# Nanobody variants against ribosomal RNA small subunit methyltransferase D

The target was ribosomal RNA small subunit methyltransferase D from Alcanivoracaceae.

Target sequence (possibly one domain of the protein): MWRIWPSSVLVRRHHKSFRIRTVGTPVRRKSAVASRGPNRKGGATSKGQVRIIGGERRGHRLQFVDQGGDLRPSSDRMRETLFNWLQFELPGLRVLDLFAGSGVLGAEALSRGAQRAVLVEKKRERAADLKRQLLPLFDDRIEIHTADALQWAGQSALQFDLVFVDPPYDLGLAEPACAALEERGLLAAQAWIYVESRRHAEEPVVPSNWQLHREKSGGDIRARLFRREEI

Starting nanobody, numbered sequentially along the chain: QVQLVETGGGLVQPGGSLKLSCAASGSISDFFFFGWYRQAPGKQRELVATMTEKYPGVSEDSVKGRFTISRDNAKNTVYLQMNSLKPEDTAVYYCNAWIRRGSLQDYWGQGTQVTVSS

This is the structural model for those sequences.
Amino acid sequence: MWRIWPSSVLVRRHHKSFRIRTVGTPVRRKSAVASRGPNRKGGATSKGQVRIIGGERRGHRLQFVDQGGDLRPSSDRMRETLFNWLQFELPGLRVLDLFAGSGVLGAEALSRGAQRAVLVEKKRERAADLKRQLLPLFDDRIEIHTADALQWAGQSALQFDLVFVDPPYDLGLAEPACAALEERGLLAAQAWIYVESRRHAEEPVVPSNWQLHREKSGGDIRARLFRREEI
Amino acid sequence: QVQLVETGGGLVQPGGSLKLSCAASGSISDFFFFGWYRQAPGKQRELVATMTEKYPGVSEDSVKGRFTISRDNAKNTVYLQMNSLKPEDTAVYYCNAWIRRGSLQDYWGQGTQVTVSS
């Protein structure tokens, strides 16, 4: 059903607006990479922002509010690495951000030329904030679902070319999410799957037909990009 | 086909405790994931605790330190120990389990009501 997506969406990835700023605004050089890292305080409300690094929405900042410490945006450096790995593959892909959080992975993919993205976020207020911020940027190229990720994956009939699996680390959700993606038929024959986990913990097991294509560790995280092979 | 049946719900005062049970009709050693979920009136079903074959039980932030998931393979039962209960914990509690048997299959119980009220 959803495999018949509208194909008329024009994606202009290589158009760059060069803006020459006149002298007189000295705060332009505040480092965007110094935005908040992962929240580590349980039970506290915190606010932060994360930016889109590349593509047509480069420089746009996404605001987020984290309650309970489960929201942890990937660092600018790790996101840049991931999207450099995907730079020649990403245009035109159907994307799933299964644990959307701040929405930055799905938003970055769309900014860099993905055809469409589905973002799944369990917290209603966070999903509402994603809709408020991302629908004006991407219009009908983005769908945002308020749902539990495993429940959504277990019931979805959609297929995807690229999936981000970046769950909260402490709940053991990566393995069942990866199993659901494979066993419920959410993956195209040669899909890409990104899995993020703790660097020094036992790595989540993935389906055996997923071939490790790239990996990198940075700080407390391990990033792995897989290429699916159809059995 | 596996059936899951939740028991142990009921009415309890704030600060009280309950232990929920999820009894399976077959061996739970074949499951790779267990989750306890809850659904309050007018709200979406939300995850509260998980356990996998590789990872010990972990609770969501909203109930961390108060709820503990555990299992007894000999009794084919998964538990949710709920302590320091609050009125906002009032919900129907469901157990969910995922098994690899040919195709991927997940199972849900019918739910057990927990009411926290004076």

All structures and binding outcomes here were computed, and none was checked by experiment.

Variant 1. D106N changed an aspartate in the binder's CDR3 that formed a salt bridge with target R184. Per the model, the swap probably enhanced recognition of the target, and the variant became the parent. N106 hydrogen-bonded to target Q151 instead, while binder R100 gained a salt bridge with target E183. These new contacts seem to have outweighed the lost ion pair, and removing a negative charge may have made it easier for the loop to approach E183.

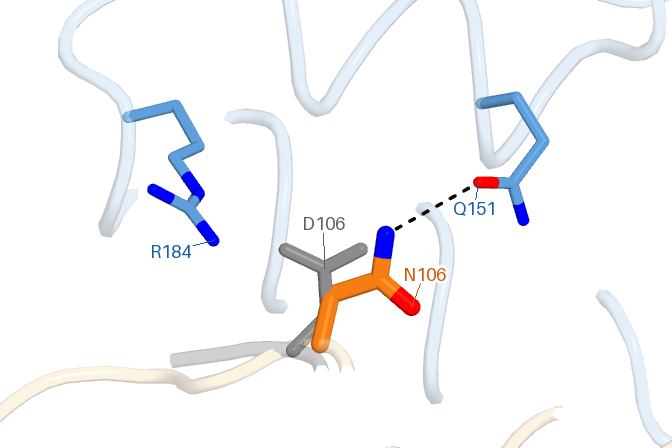
D106N with target Q151 and R184, showing the old side chain in gray, the new one in orange and target residues in blue. These views use one predicted model apiece and draw its polar contacts as dashes; the text follows the consensus of the predictions, so the two can differ.

Variant 2. R100S replaced the CDR3 arginine that paired with target E183. The result was a predicted affinity loss, so the parent was kept. S100 still hydrogen-bonded to E183, but a short, neutral side chain was probably a poor substitute for a positive charge facing this helix glutamate. Elsewhere, binder Q44 left target T146 and rested against target R124.

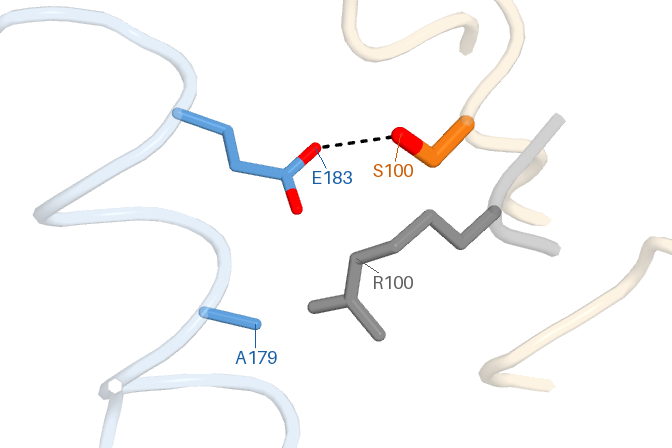
R100S shown with target A179 and E183.

Variant 3. T50A altered a CDR2 threonine that hydrogen-bonded to the backbone of L171, in a target loop. With this swap, the binder was predicted to bind much less avidly, and it was dropped. A50 made no lasting contact with the target, and binder K54 also lost its salt bridge with target E202. Alanine has no hydroxyl to offer the backbone, and the size of the loss suggested that this bond helped position the rest of CDR2.

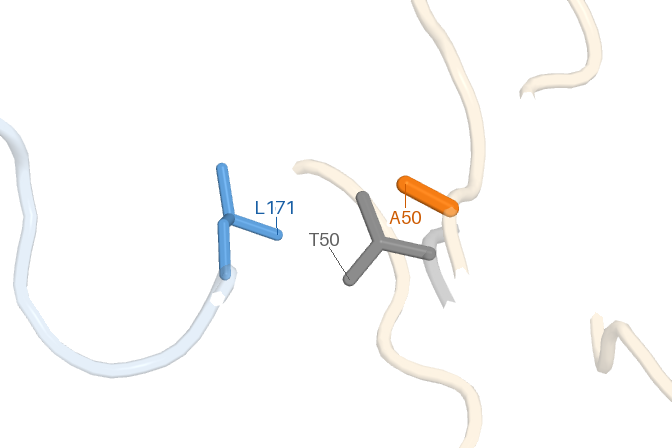
T50A shown with target L171.

Variant 4. F32D exchanged a CDR1 phenylalanine that lay against target P176 and A179. The model indicated that recognition was probably severely impaired, and the parent stayed. No reliable pose emerged, so new contacts could not be assigned. A likely cause was that aspartate put a charge on a nonpolar stretch of helix, close to the like charge of target E175.

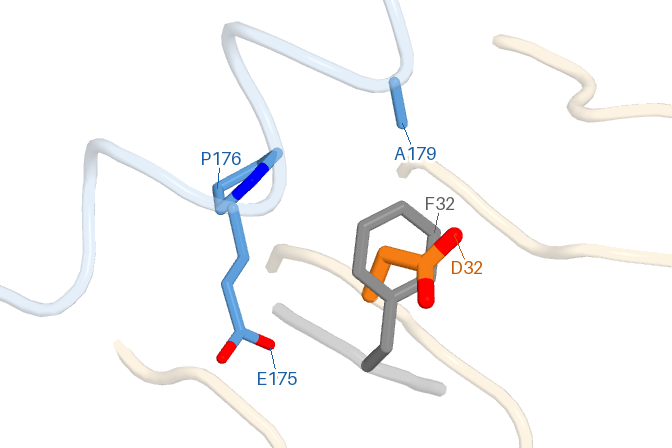
F32D shown with target E175, P176 and A179.

Variant 5. F33W enlarged the next CDR1 residue, whose ring sat against target L150, L173 and P176. Predicted affinity fell, and the swap was not kept. W33 retained those partners, added contact with target G172 and hydrogen-bonded to the backbone of target L171 and G172. However, binder N106 lost its bond to target Q151, and binder Q44 no longer rested on target T146. The larger ring may have nudged the binder out of position, gaining local contacts at the expense of more distant ones.

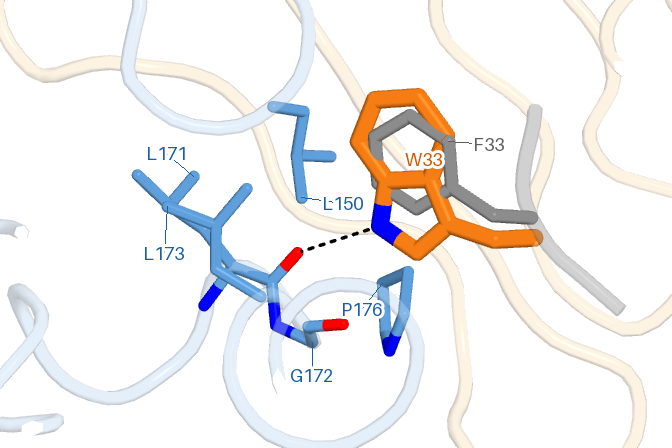
F33W shown with target L150, L171, G172, L173 and P176.

Variant 6. T52Q lengthened a CDR2 residue that sat against target G172. The binder was expected to bind less avidly with it, so the parent was unchanged. Q52 hydrogen-bonded to the G172 backbone and reached target P176, but the salt bridge from binder K54 to target E202 disappeared, as did the bond from binder N106 to target Q151. Glutamine was perhaps too long to fit here without disturbing other parts of the interface.

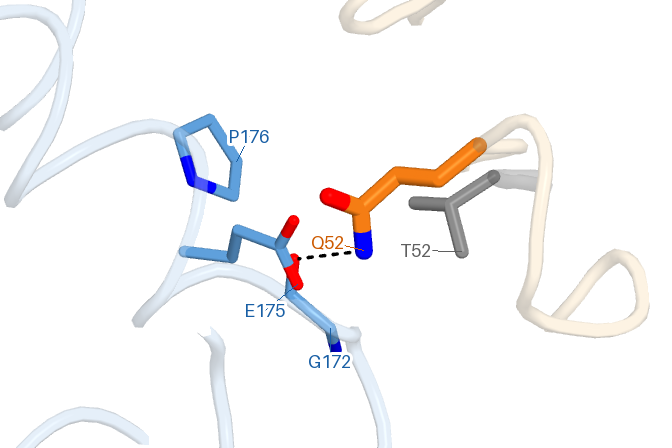
T52Q shown with target G172, E175 and P176.

Variant 7. F32Y added a hydroxyl to the CDR1 ring that covered target P176 and A179. According to the model, it probably impaired recognition, and it was discarded. Y32 kept that packing and extended it to target E175, while binder L104 lost contact with target A180. The added length and polarity may have suited this nonpolar patch poorly and slightly displaced CDR3.

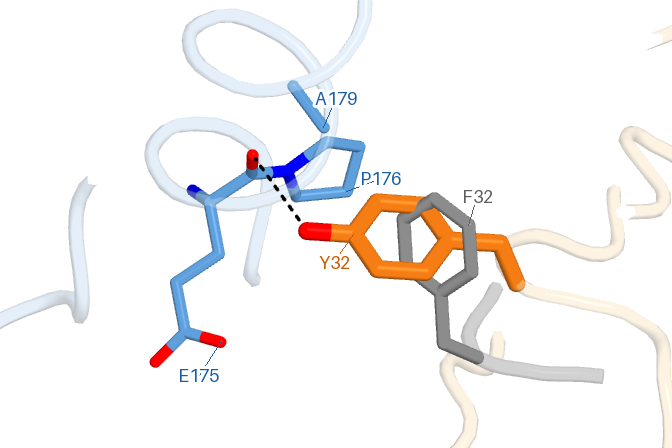
F32Y shown with target E175, P176 and A179.

Variant 8. F33S put a small polar residue in place of the CDR1 ring that contacted target L150, L173 and P176. This gave a large predicted affinity loss, and the parent was retained. The model could not place the binder with confidence. Serine presumably left the hydrophobic patch uncovered. Taken with F33W, this suggested that the site needed a substantial nonpolar side chain and that phenylalanine was close to the best size.

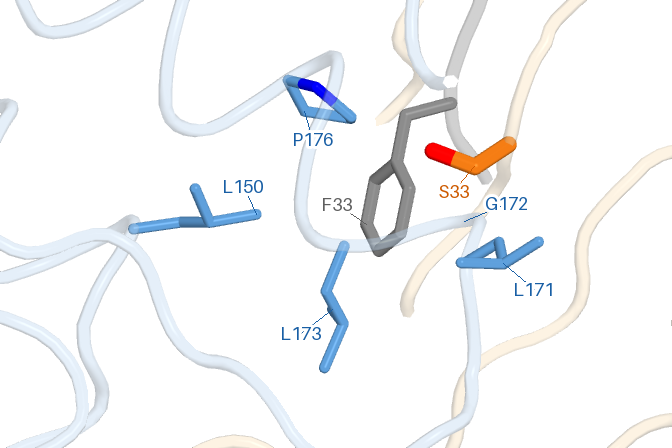
F33S shown with target L150, L171, G172, L173 and P176.

Variant 9. K54R changed a CDR2 lysine that lay against target E175 and E202 and formed salt bridges with them. With arginine, the binder was predicted to bind more avidly, and D106N/K54R became the parent. R54 preserved the salt bridges and packed against E175 and target V205. Its broad guanidinium group may have spanned the glutamates more comfortably, while its greater reach brought the valine into contact.

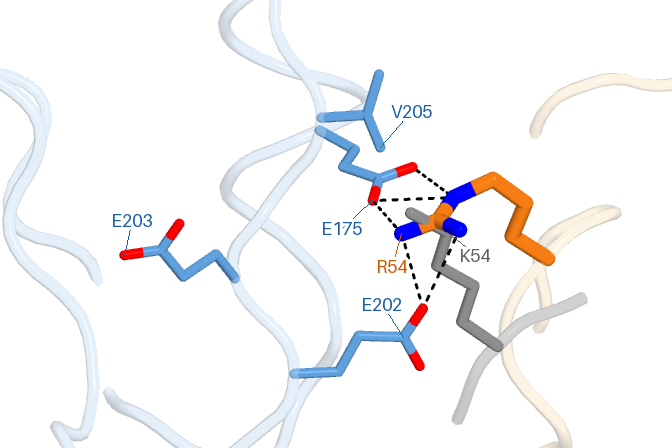
K54R shown with target E175, E202, E203 and V205.

Variant 10. R100H returned to the CDR3 arginine that formed a salt bridge with target E183. Per the model, the swap probably weakened recognition, and it was not carried forward. H100 lay against E183 and hydrogen-bonded to it, but binder Y37 lost a hydrogen bond to target Q151, and binder W98 lost contact with target G154. Histidine is shorter than arginine and mostly uncharged at neutral pH, so, like serine, it probably could not replace the ion pair.

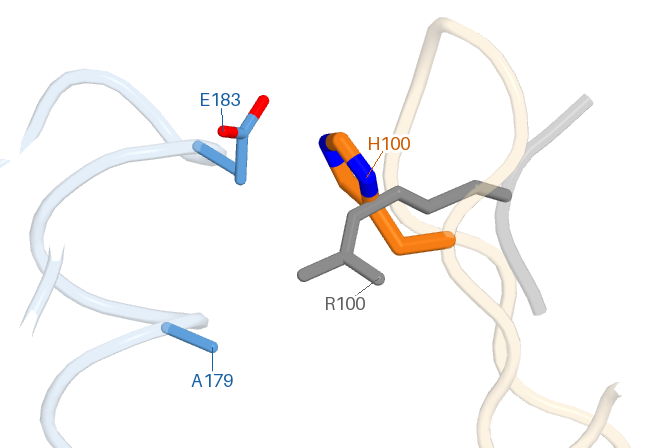
R100H shown with target A179 and E183.

Variant 11. F32I placed a branched aliphatic residue where the CDR1 phenylalanine met target P176 and A179. The outcome was a large predicted affinity gain, making D106N/K54R/F32I the parent. I32 packed only against P176, and binder W98 gained contact with target R184. The contacts did not fully explain so large an effect. One reading, consistent with F32D and F32Y, was that the position favored a compact nonpolar side chain, which let CDR3 settle closer to the target helix.

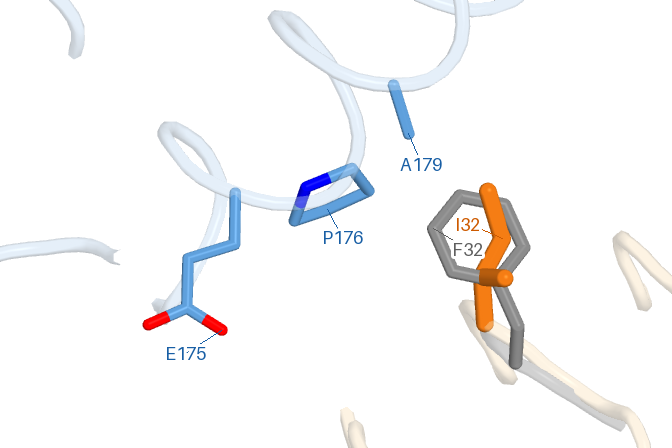
F32I shown with target E175, P176 and A179.

Variant 12. Y55L replaced a CDR2 tyrosine that rested on target E175. The binder was expected to bind about as avidly as before, and the parent was kept. L55 only grazed target G172. Since losing the tyrosine's packing made little difference, that contact probably contributed little to the interface.

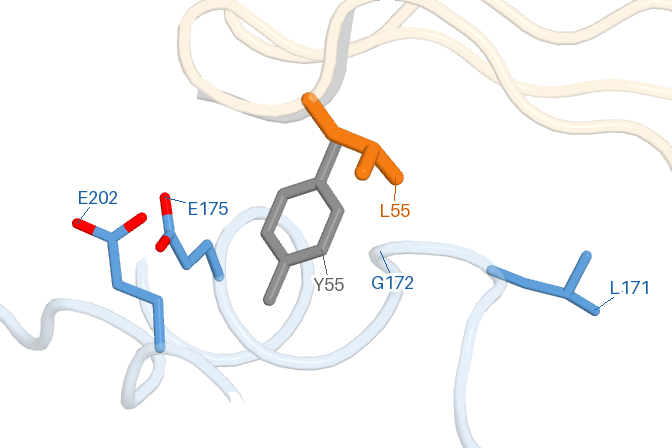
Y55L shown with target L171, G172, E175 and E202.

Variant 13. S103N changed a CDR3 serine that had no persistent contact with the target. The model suggested that recognition was probably left intact, and the swap was not adopted. N103 also found no stable partner, although the binder's pose shifted. An exchange of polar residues away from the target surface plausibly had little to gain or lose, and the contacts did not account for the shift.

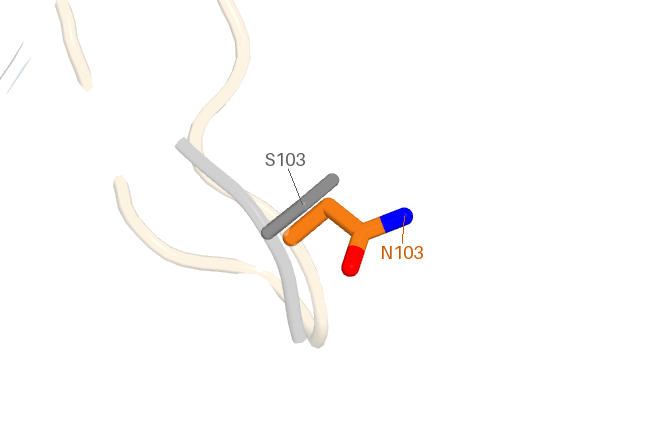
S103N with the old binder laid onto the new pose and no target residue near enough to draw.

Variant 14. R100H was tested again, now in the parent carrying I32, where R100 still paired with target E183. Predicted affinity dropped sharply, and the parent stood. H100 again touched and hydrogen-bonded to E183, and binder L104 gained contact with target A180. However, binder T52 lost target P176, binder W98 lost target R184, and binder W108 lost its hydrogen bond to target Q151. The arginine may have helped hold the arrangement reached with F32I, which would explain why replacing it cost more than in variant 10.

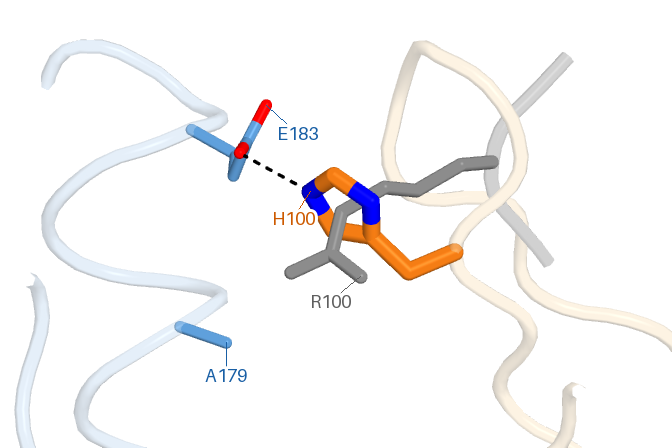
R100H shown with target A179 and E183.

The best design was F32I/K54R/D106N. It had a confidently modelled interface and was predicted to bind far better than the starting nanobody.

Final sequence: QVQLVETGGGLVQPGGSLKLSCAASGSISDFIFFGWYRQAPGKQRELVATMTERYPGVSEDSVKGRFTISRDNAKNTVYLQMNSLKPEDTAVYYCNAWIRRGSLQNYWGQGTQVTVSS

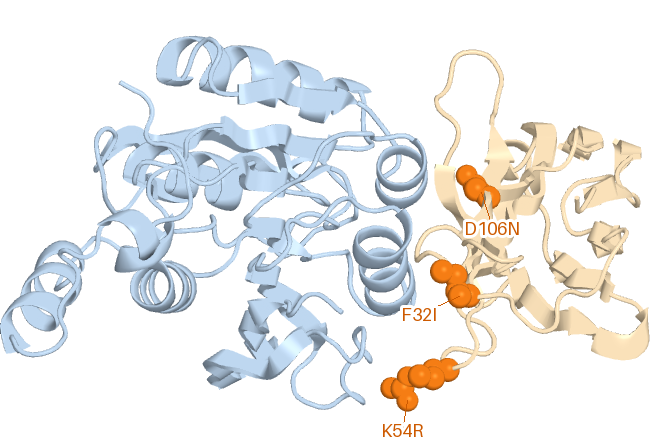
The final complex, with the target in pale blue, the binder in pale orange and the side chains that differ from the start as orange spheres.

For this target, the predictions favored a closely fitted nonpolar center. Binder position 33 did best with phenylalanine against target L150, L173 and P176, and position 32 with the more compact isoleucine against P176. Around this center, they favored arginine at 54 for target E175 and E202, and arginine at 100 for target E183. Threonine at 50 supplied a hydrogen bond to the target L171 backbone, and neutral asparagine at 106 supplied one to target Q151. Binder W98 also lay across target L150, G154, A180 and R184, but it was never varied. Positions 55 and 103 each tolerated the one swap tried.

The predictions argued against aspartate or tyrosine at 32, serine or tryptophan at 33, glutamine at 52, and removing the hydroxyl at 50 or the charge at 100. Larger side chains that added local contacts were disfavored when they cost contacts elsewhere in the interface.